Interviewer: The target is bacterial ribosome hibernation promoting factor: MNFNITARHFKLKDDLKNYVEEKVKKLDRYYDNILEVDVVLGWEKLNRYTELRIKVYNKQIVIKEVSDEIRKSFDLALDRAERQLKKYKEKLRNPAKSKTVEV

The starting antibody Fv is: VH: QVQLVQSGAEVKKPGESVKVSCKASGYTFTDSFMHWVRQAPGQGLEWMGWIDPEDGETQYNEKFKGRVTITADKSTSTAYMELSSLRSEDTAVYYCARHFGSTMYWGQGTTVTVSS VL: DIQMTQSPSSLSASVGDRVTITCKASQNIYFVLAWYQQKPGKAPKLLISSADTLKSGVPSRFSGSGSGTDFTLTISSLQPEDFATYFCQQRYGDRVTFGQGTKVEIK

Predicted starting complex, target first:
Amino acid sequence: MNFNITARHFKLKDDLKNYVEEKVKKLDRYYDNILEVDVVLGWEKLNRYTELRIKVYNKQIVIKEVSDEIRKSFDLALDRAERQLKKYKEKLRNPAKSKTVEV
Amino acid sequence: QVQLVQSGAEVKKPGESVKVSCKASGYTFTDSFMHWVRQAPGQGLEWMGWIDPEDGETQYNEKFKGRVTITADKSTSTAYMELSSLRSEDTAVYYCARHFGSTMYWGQGTTVTVSS
Amino acid sequence: DIQMTQSPSSLSASVGDRVTITCKASQNIYFVLAWYQQKPGKAPKLLISSADTLKSGVPSRFSGSGSGTDFTLTISSLQPEDFATYFCQQRYGDRVTFGQGTKVEIK
């Protein structure tokens, strides 16, 4: 699995970098088929945002979350990404269930 | 302890300008945005703009169309809001507010009365 | 500009009531929403940031929920000191907008 982390408009300190790396490493352990994870952490005026781009076998999951605090934006984005990965894995094993349009 | 002390009440005539000061203490002045918010009698809160005291960058509510100027003086840790071409509907309490992370700390408010 | 619409504009309630106030954004603001309490003659007091994060010193009877465009402030058991006006505030992007406020009055 390829992993990239980018910080925009702020200095990424080691404690936050290590936190993100640890969480992505756990994600890879529980979800097969992850090819690449790109994490963008950013400051934009009043906002703190995280963009996650997760490549799986034949799909890309793209998440953006915005908060007042950078760690909260990342935790929110990761939670949403995990839910989408779970749905993706279930569709691969249960084609009849994937007929329903649900998020 | 964060403290924002605003200048005293003002009475103005239509067409005049007012400049309200906000002296900050108890934190590093340049680590936070400073907002200005007003409230007309019996009305809601209206955001006017913010300044980043570090570099002087500002953003304004378009409603004021160049009538508002927000400045900051790092040497005195003081932010200023100037509103020009005053109208009776500009009668309000004007607040400064420090924005740090997710938190907001408010000044005591400055009453500006515009009467003919 | 992002418009913030609060409901209701006012309400009457008794001590011990559960109070719910809603705030709707004209576009997606993710979680960048705050709730304030304001009493007459006082500056607003921040209760909740990031939609659901209770600020230090704020009683646990206050809670916030929602994301995107629909947000809720709940007071689980109204106390005498909670009679005030409540505002939501969006901070998404580089501009700020407040809701029009909700006045909570004693019945």

Designer: None of these binders has been made or tested, so all structures and effects on binding are predictions.

Interviewer: With each chain numbered sequentially, the first candidate changes VL Val96 to Tyr. What happens?

Designer: This CDR-L3 valine only grazes target Leu46. With tyrosine, predicted affinity falls, and the starting design remains the current lead. The candidate cannot be placed reliably on the target, so its contacts are unknown, but the ring may be too large for the space.

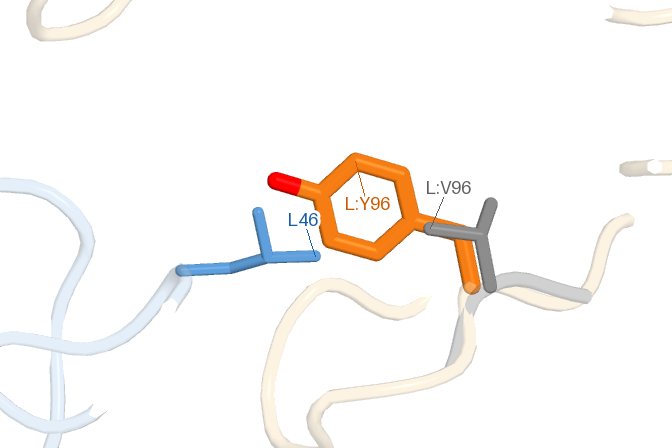
VL Val96 to Tyr is overlaid on the earlier pose, with the old side chain gray, the new one orange and target Leu46 blue. In every panel, a dashed line is a polar contact in that particular model; some don't hold up in repeat predictions, and the text doesn't count them.

Interviewer: What about VL Asp94 to Ser?

Designer: The aspartate, also in CDR-L3, rests against target Lys45. The predicted effect is negative, and the binding arrangement is uncertain. Serine may give up a useful attraction to the positive lysine.

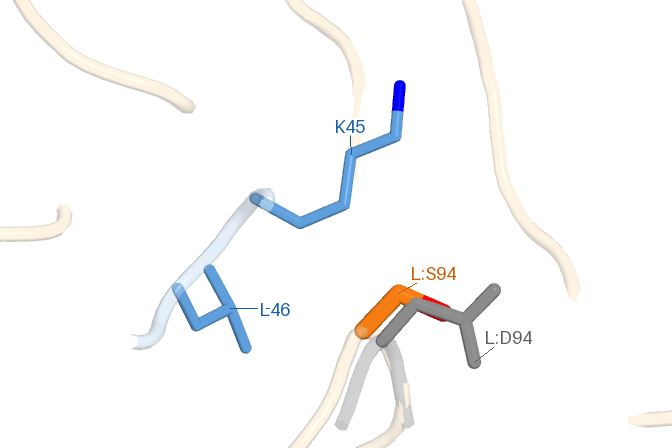
VL Asp94 to Ser is overlaid on the earlier pose beside target Lys45 and Leu46.

Interviewer: And VL Val32 to Thr together with VL Arg91 to Val?

Designer: VL Val32 lies against target Val66 and Ser67. VL Arg91 has a backbone hydrogen bond to target Asn47 and a salt bridge with target Asp68. The pair is disfavored by the calculation, with no dependable pose. Valine cannot form that salt bridge, though either mutation could be responsible.

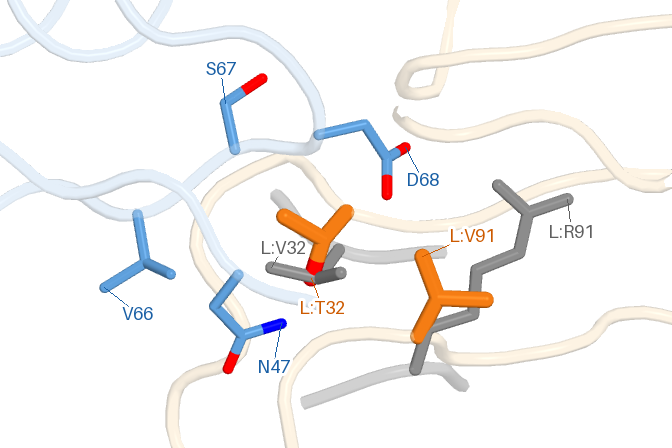
VL Val32 to Thr and VL Arg91 to Val are overlaid on the earlier pose with target Asn47, Val66, Ser67 and Asp68.

Interviewer: Suppose the only mutation is VL Arg91 to Asn.

Designer: That replaces the same partner of target Asn47 and Asp68. Predicted affinity is lower, and the pose is unresolved. Asparagine is polar but short and neutral, so both replacements fit the idea that arginine's reach and charge matter here.

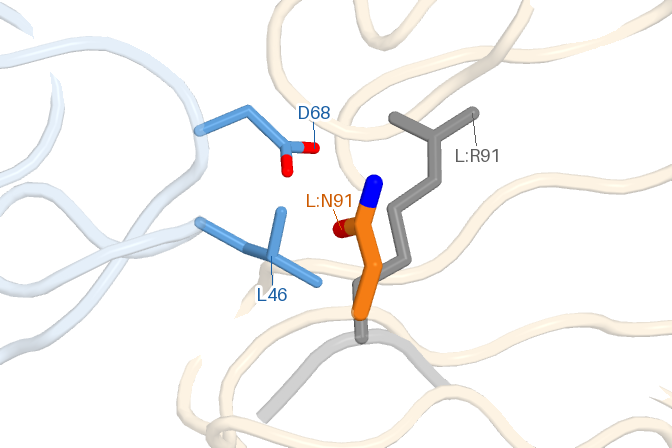
VL Arg91 to Asn is overlaid on the earlier pose near target Leu46 and Asp68.

Interviewer: How does VL Phe31 to His fare with VL Gly93 to Val?

Designer: The phenylalanine contacts target Glu65 and Leu76, and its backbone hydrogen-bonds to that of target Val66. The glycine makes a backbone hydrogen bond to target Asn47. Predicted affinity falls, and no trustworthy pose emerges. Histidine may be too polar beside the leucine, or branched valine may strain a loop shaped around glycine.

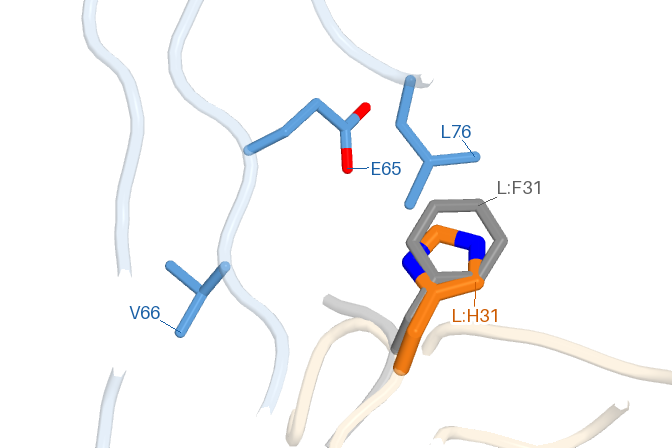
VL Phe31 to His appears with target Glu65, Val66 and Leu76.

Interviewer: What comes of VH Phe33 to Tyr plus VH Ser102 to Gly?

Designer: The CDR-H1 phenylalanine sits against target Lys45 and Leu46, while the CDR-H3 serine touches and hydrogen-bonds to target Glu69. Predicted affinity rises, and this candidate becomes the current lead.

Tyrosine keeps both ring contacts and adds a hydroxyl capable of hydrogen bonding. Glycine only brushes target Asp68 and Glu69, and VH Glu57 stops packing against target Lys45. The hydroxyl or a more flexible loop might help, but the two cannot be separated.

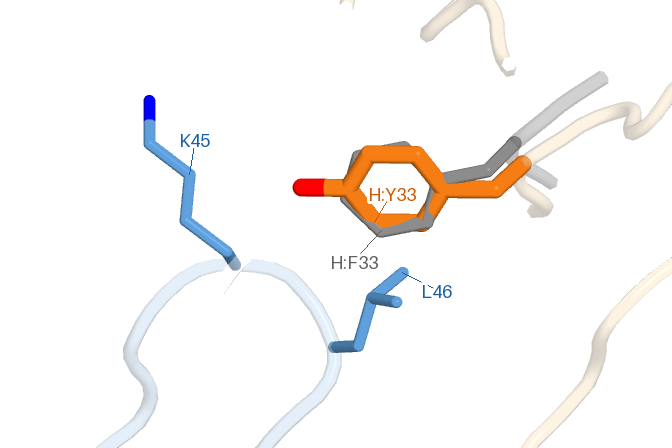
VH Phe33 to Tyr appears beside target Lys45 and Leu46.

Interviewer: What does VH Asp52 to Leu do?

Designer: This CDR-H2 aspartate has no lasting contact with the target. The predicted effect is positive, so leucine joins the current lead. It has no lasting contact either, so the contacts don't explain the gain.

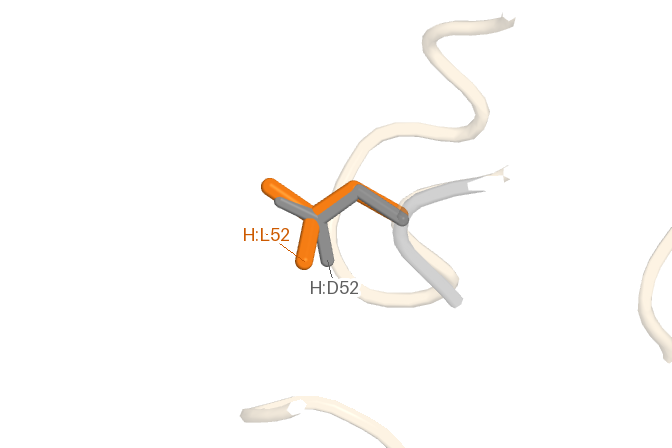
VH Asp52 to Leu is shown with no target residue close enough to draw.

Interviewer: And VL Val32 to Thr, now paired with VL Tyr92 to Asn?

Designer: Both original residues lean on target Val66, and the valine also meets target Ser67. Predicted affinity falls sharply, leaving no reliable pose. More polar side chains may cover the hydrophobic target Val66 poorly. Threonine appears in two disfavored pairs, but never alone, so its share is unknown.

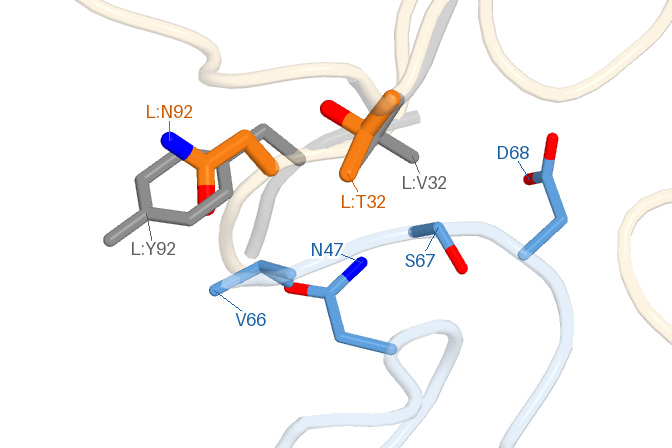
VL Val32 to Thr and VL Tyr92 to Asn are overlaid on the earlier pose with target Asn47, Val66, Ser67 and Asp68.

Interviewer: What about VL Lys55 to Leu?

Designer: This CDR-L2 lysine makes only glancing contact with target Glu69. The mutation is strongly disfavored by the calculation, and the complex is poorly defined. So faint a contact hardly explains that, although a positive charge may help near the acidic target loop even at a distance.

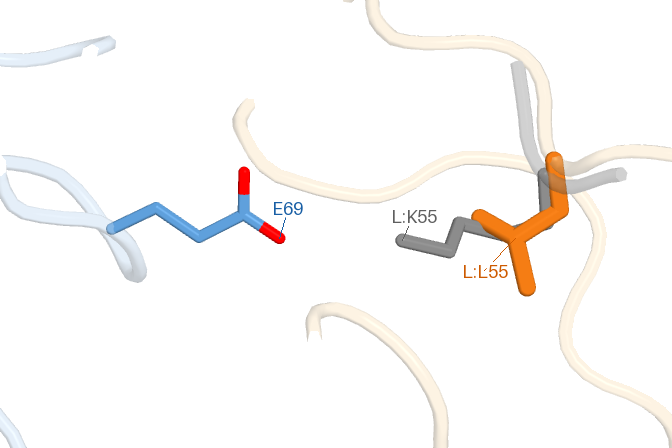
VL Lys55 to Leu is overlaid on the earlier pose near target Glu69.

Interviewer: How about VH Gly102 to Arg with VL Tyr92 to Phe?

Designer: In the current lead, the glycine's backbone hydrogen-bonds to target Glu69, and the tyrosine covers target Val66. Predicted affinity is much lower. Yet arginine contacts target Asp68 and forms a salt bridge with target Glu69, phenylalanine retains the tyrosine's contact, and VL Tyr30 now reaches target Glu65. These contacts don't account for the loss; perhaps glycine's flexibility or tyrosine's hydroxyl matters.

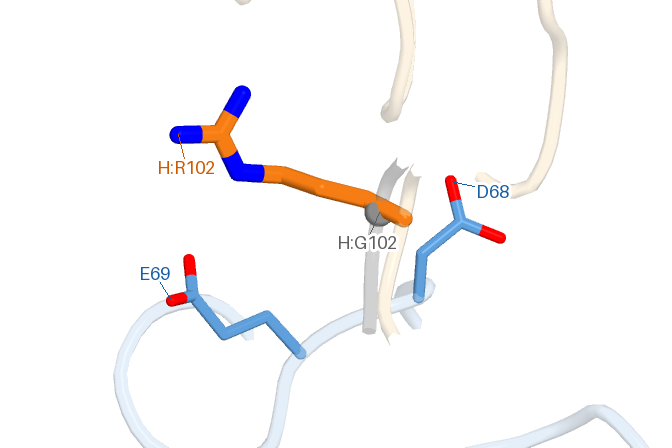
VH Gly102 to Arg appears with target Asp68 and Glu69.

Interviewer: What follows from VL Tyr30 to Asp?

Designer: This CDR-L1 ring rests on target Lys64 and Val66. The predicted effect is strongly negative, with no settled pose. Aspartate could in principle attract the lysine, but a small charged group probably cannot replace the ring's broad packing surface.

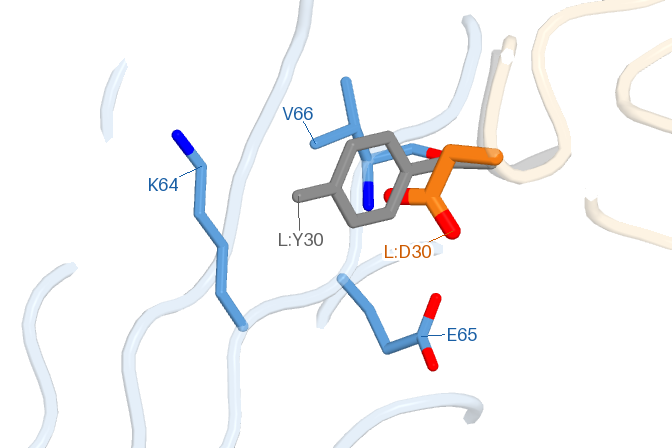
VL Tyr30 to Asp is overlaid on the earlier pose beside target Lys64, Glu65 and Val66.

Interviewer: And VH Gly101 to Arg alongside VL Gly93 to Arg?

Designer: The VH glycine skims target Asp68 and Glu69, and the VL glycine has its backbone bond to target Asn47. Predicted affinity is higher, and both arginines enter the current lead.

VH Arg101 lies against target Glu69. VL Arg93 keeps the bond to target Asn47 and adds a hydrogen bond between its backbone and that of target Leu46, while VH Gly102 loses its bond to target Glu69. Extra positive charge near acidic residues or the new backbone bond could help, but neither mutation can be credited alone.

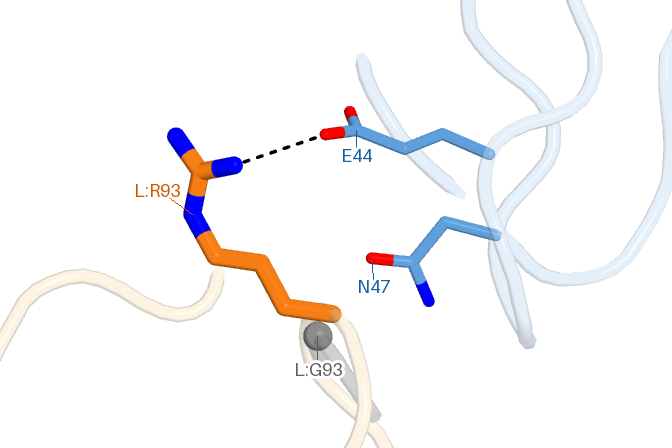
VL Gly93 to Arg appears with target Glu44 and Asn47.

Interviewer: What happens with VH His35 to Ile and VH Glu57 to Trp?

Designer: The histidine touches target Leu46. In the current lead, the glutamate both packs against target Lys45 and forms a salt bridge with it. Predicted affinity falls steeply, and the placement is unreliable. Tryptophan cannot supply the charge pair, and isoleucine may reshape the site around the leucine.

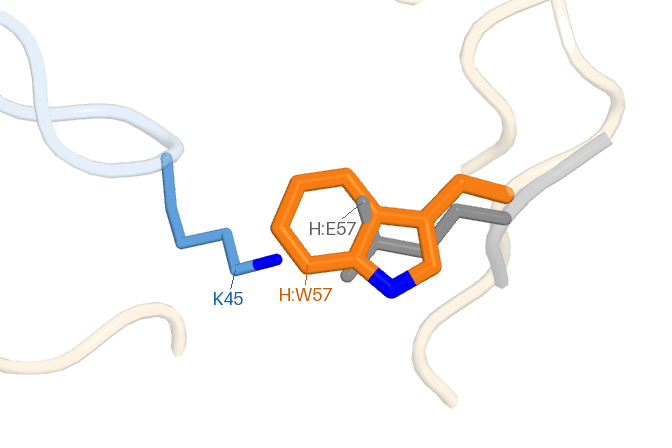
VH Glu57 to Trp is overlaid on the earlier pose beside target Lys45.

Interviewer: What about VL Tyr30 to Phe with VL Asp94 to Glu?

Designer: The tyrosine contacts target Val66, and the aspartate target Lys45. This pair is heavily disfavored by the calculation. Both contacts survive, and phenylalanine also meets target Glu65, but the pose shifts. VL Ser50 loses hydrogen bonds to target Asp68, and VL Thr53 loses its bond to target Lys72. Even conservative mutations may be costly when they move a neighboring loop out of position.

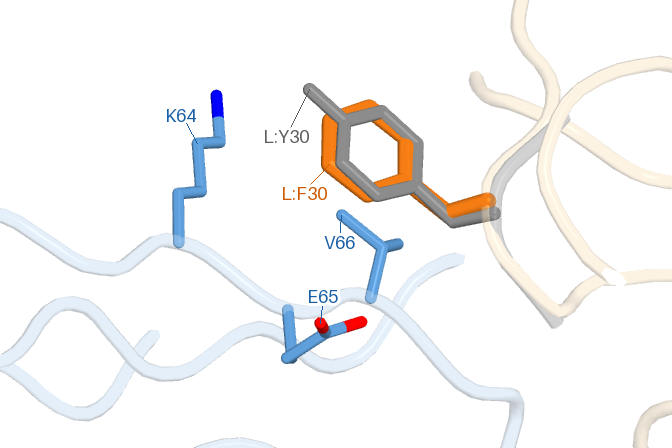
VL Tyr30 to Phe appears with target Lys64, Glu65 and Val66.

Interviewer: How does VH His99 to Ile fare with VL Ser49 to His?

Designer: The CDR-H3 histidine sits against target Leu46, while the framework serine scarcely reaches target Asp68. Predicted affinity is far lower, with no clear pose. Isoleucine may fit the leucine poorly, or the larger framework residue may crowd the interface.

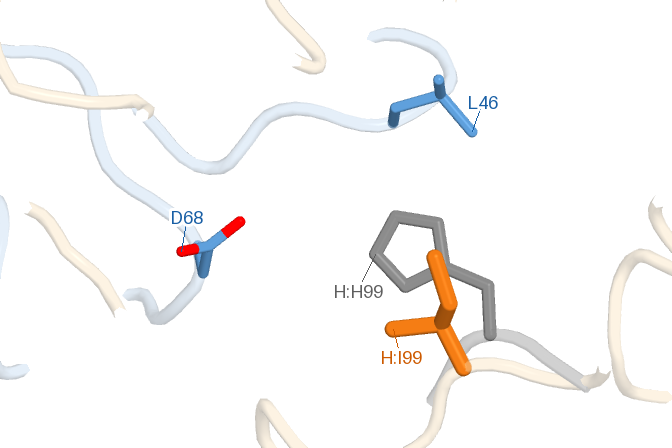
VH His99 to Ile is overlaid on the earlier pose near target Leu46 and Asp68.

Interviewer: And VH His99 to Lys by itself?

Designer: This replaces the same ring beside target Leu46. The predicted effect is strongly negative, and the new contacts cannot be assigned. Both replacements are consistent with a site that suits a compact, flat ring better than a branched or long charged side chain.

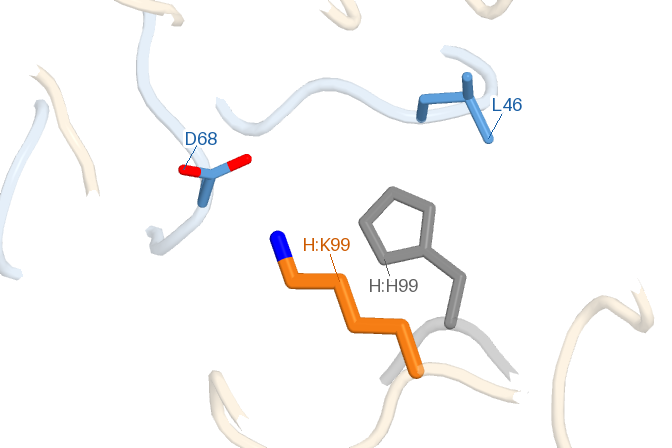
VH His99 to Lys is overlaid on the earlier pose with target Leu46 and Asp68.

Interviewer: Which design comes out best overall?

Designer: It carries VH Phe33 to Tyr, VH Asp52 to Leu, VH Gly101 to Arg, VH Ser102 to Gly and VL Gly93 to Arg. Its predicted affinity is far higher than the starting design's. The interface is modelled with confidence and includes a hydrogen bond from VH Tyr33 to the backbone of target Lys45.

Its sequence is: VH: QVQLVQSGAEVKKPGESVKVSCKASGYTFTDSYMHWVRQAPGQGLEWMGWILPEDGETQYNEKFKGRVTITADKSTSTAYMELSSLRSEDTAVYYCARHFRGTMYWGQGTTVTVSS VL: DIQMTQSPSSLSASVGDRVTITCKASQNIYFVLAWYQQKPGKAPKLLISSADTLKSGVPSRFSGSGSGTDFTLTISSLQPEDFATYFCQQRYRDRVTFGQGTKVEIK

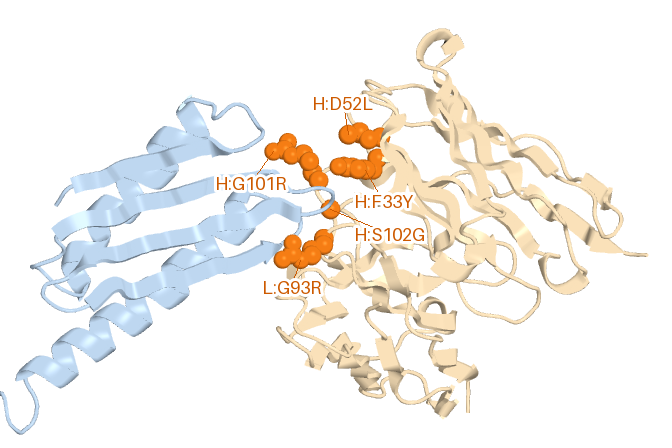
The whole complex shows the target in pale blue and the binder in pale orange, with side chains that differ from the start as orange spheres.

Interviewer: So what does this target want from a binder?

Designer: The predictions favor rings around target Leu46, supplied by VH Tyr33, His35, Trp50 and His99, and acidic side chains beside target Lys45, from VH Glu57 and VL Asp94. They favor aromatic and hydrophobic cover around target Val66, from VL Tyr30, Phe31, Val32 and Tyr92.

Near target Asp68 and Glu69, they favor positive charge at particular places, namely VL Arg91 and probably VL Lys55 and VH Arg101, with a small residue at VH position 102. VL Arg93 adds backbone bonding to target Leu46 and Asn47, while VL Ser50, Asp52 and Thr53 provide polar partners for target Asp68 and Lys72. VH Leu52 is favored without an evident contact.

The calculations argue against swapping packing residues for small polar ones, removing salt bridges, adding bulk at VL Val96 or shifting the pose. A new salt bridge alone does not ensure higher predicted affinity.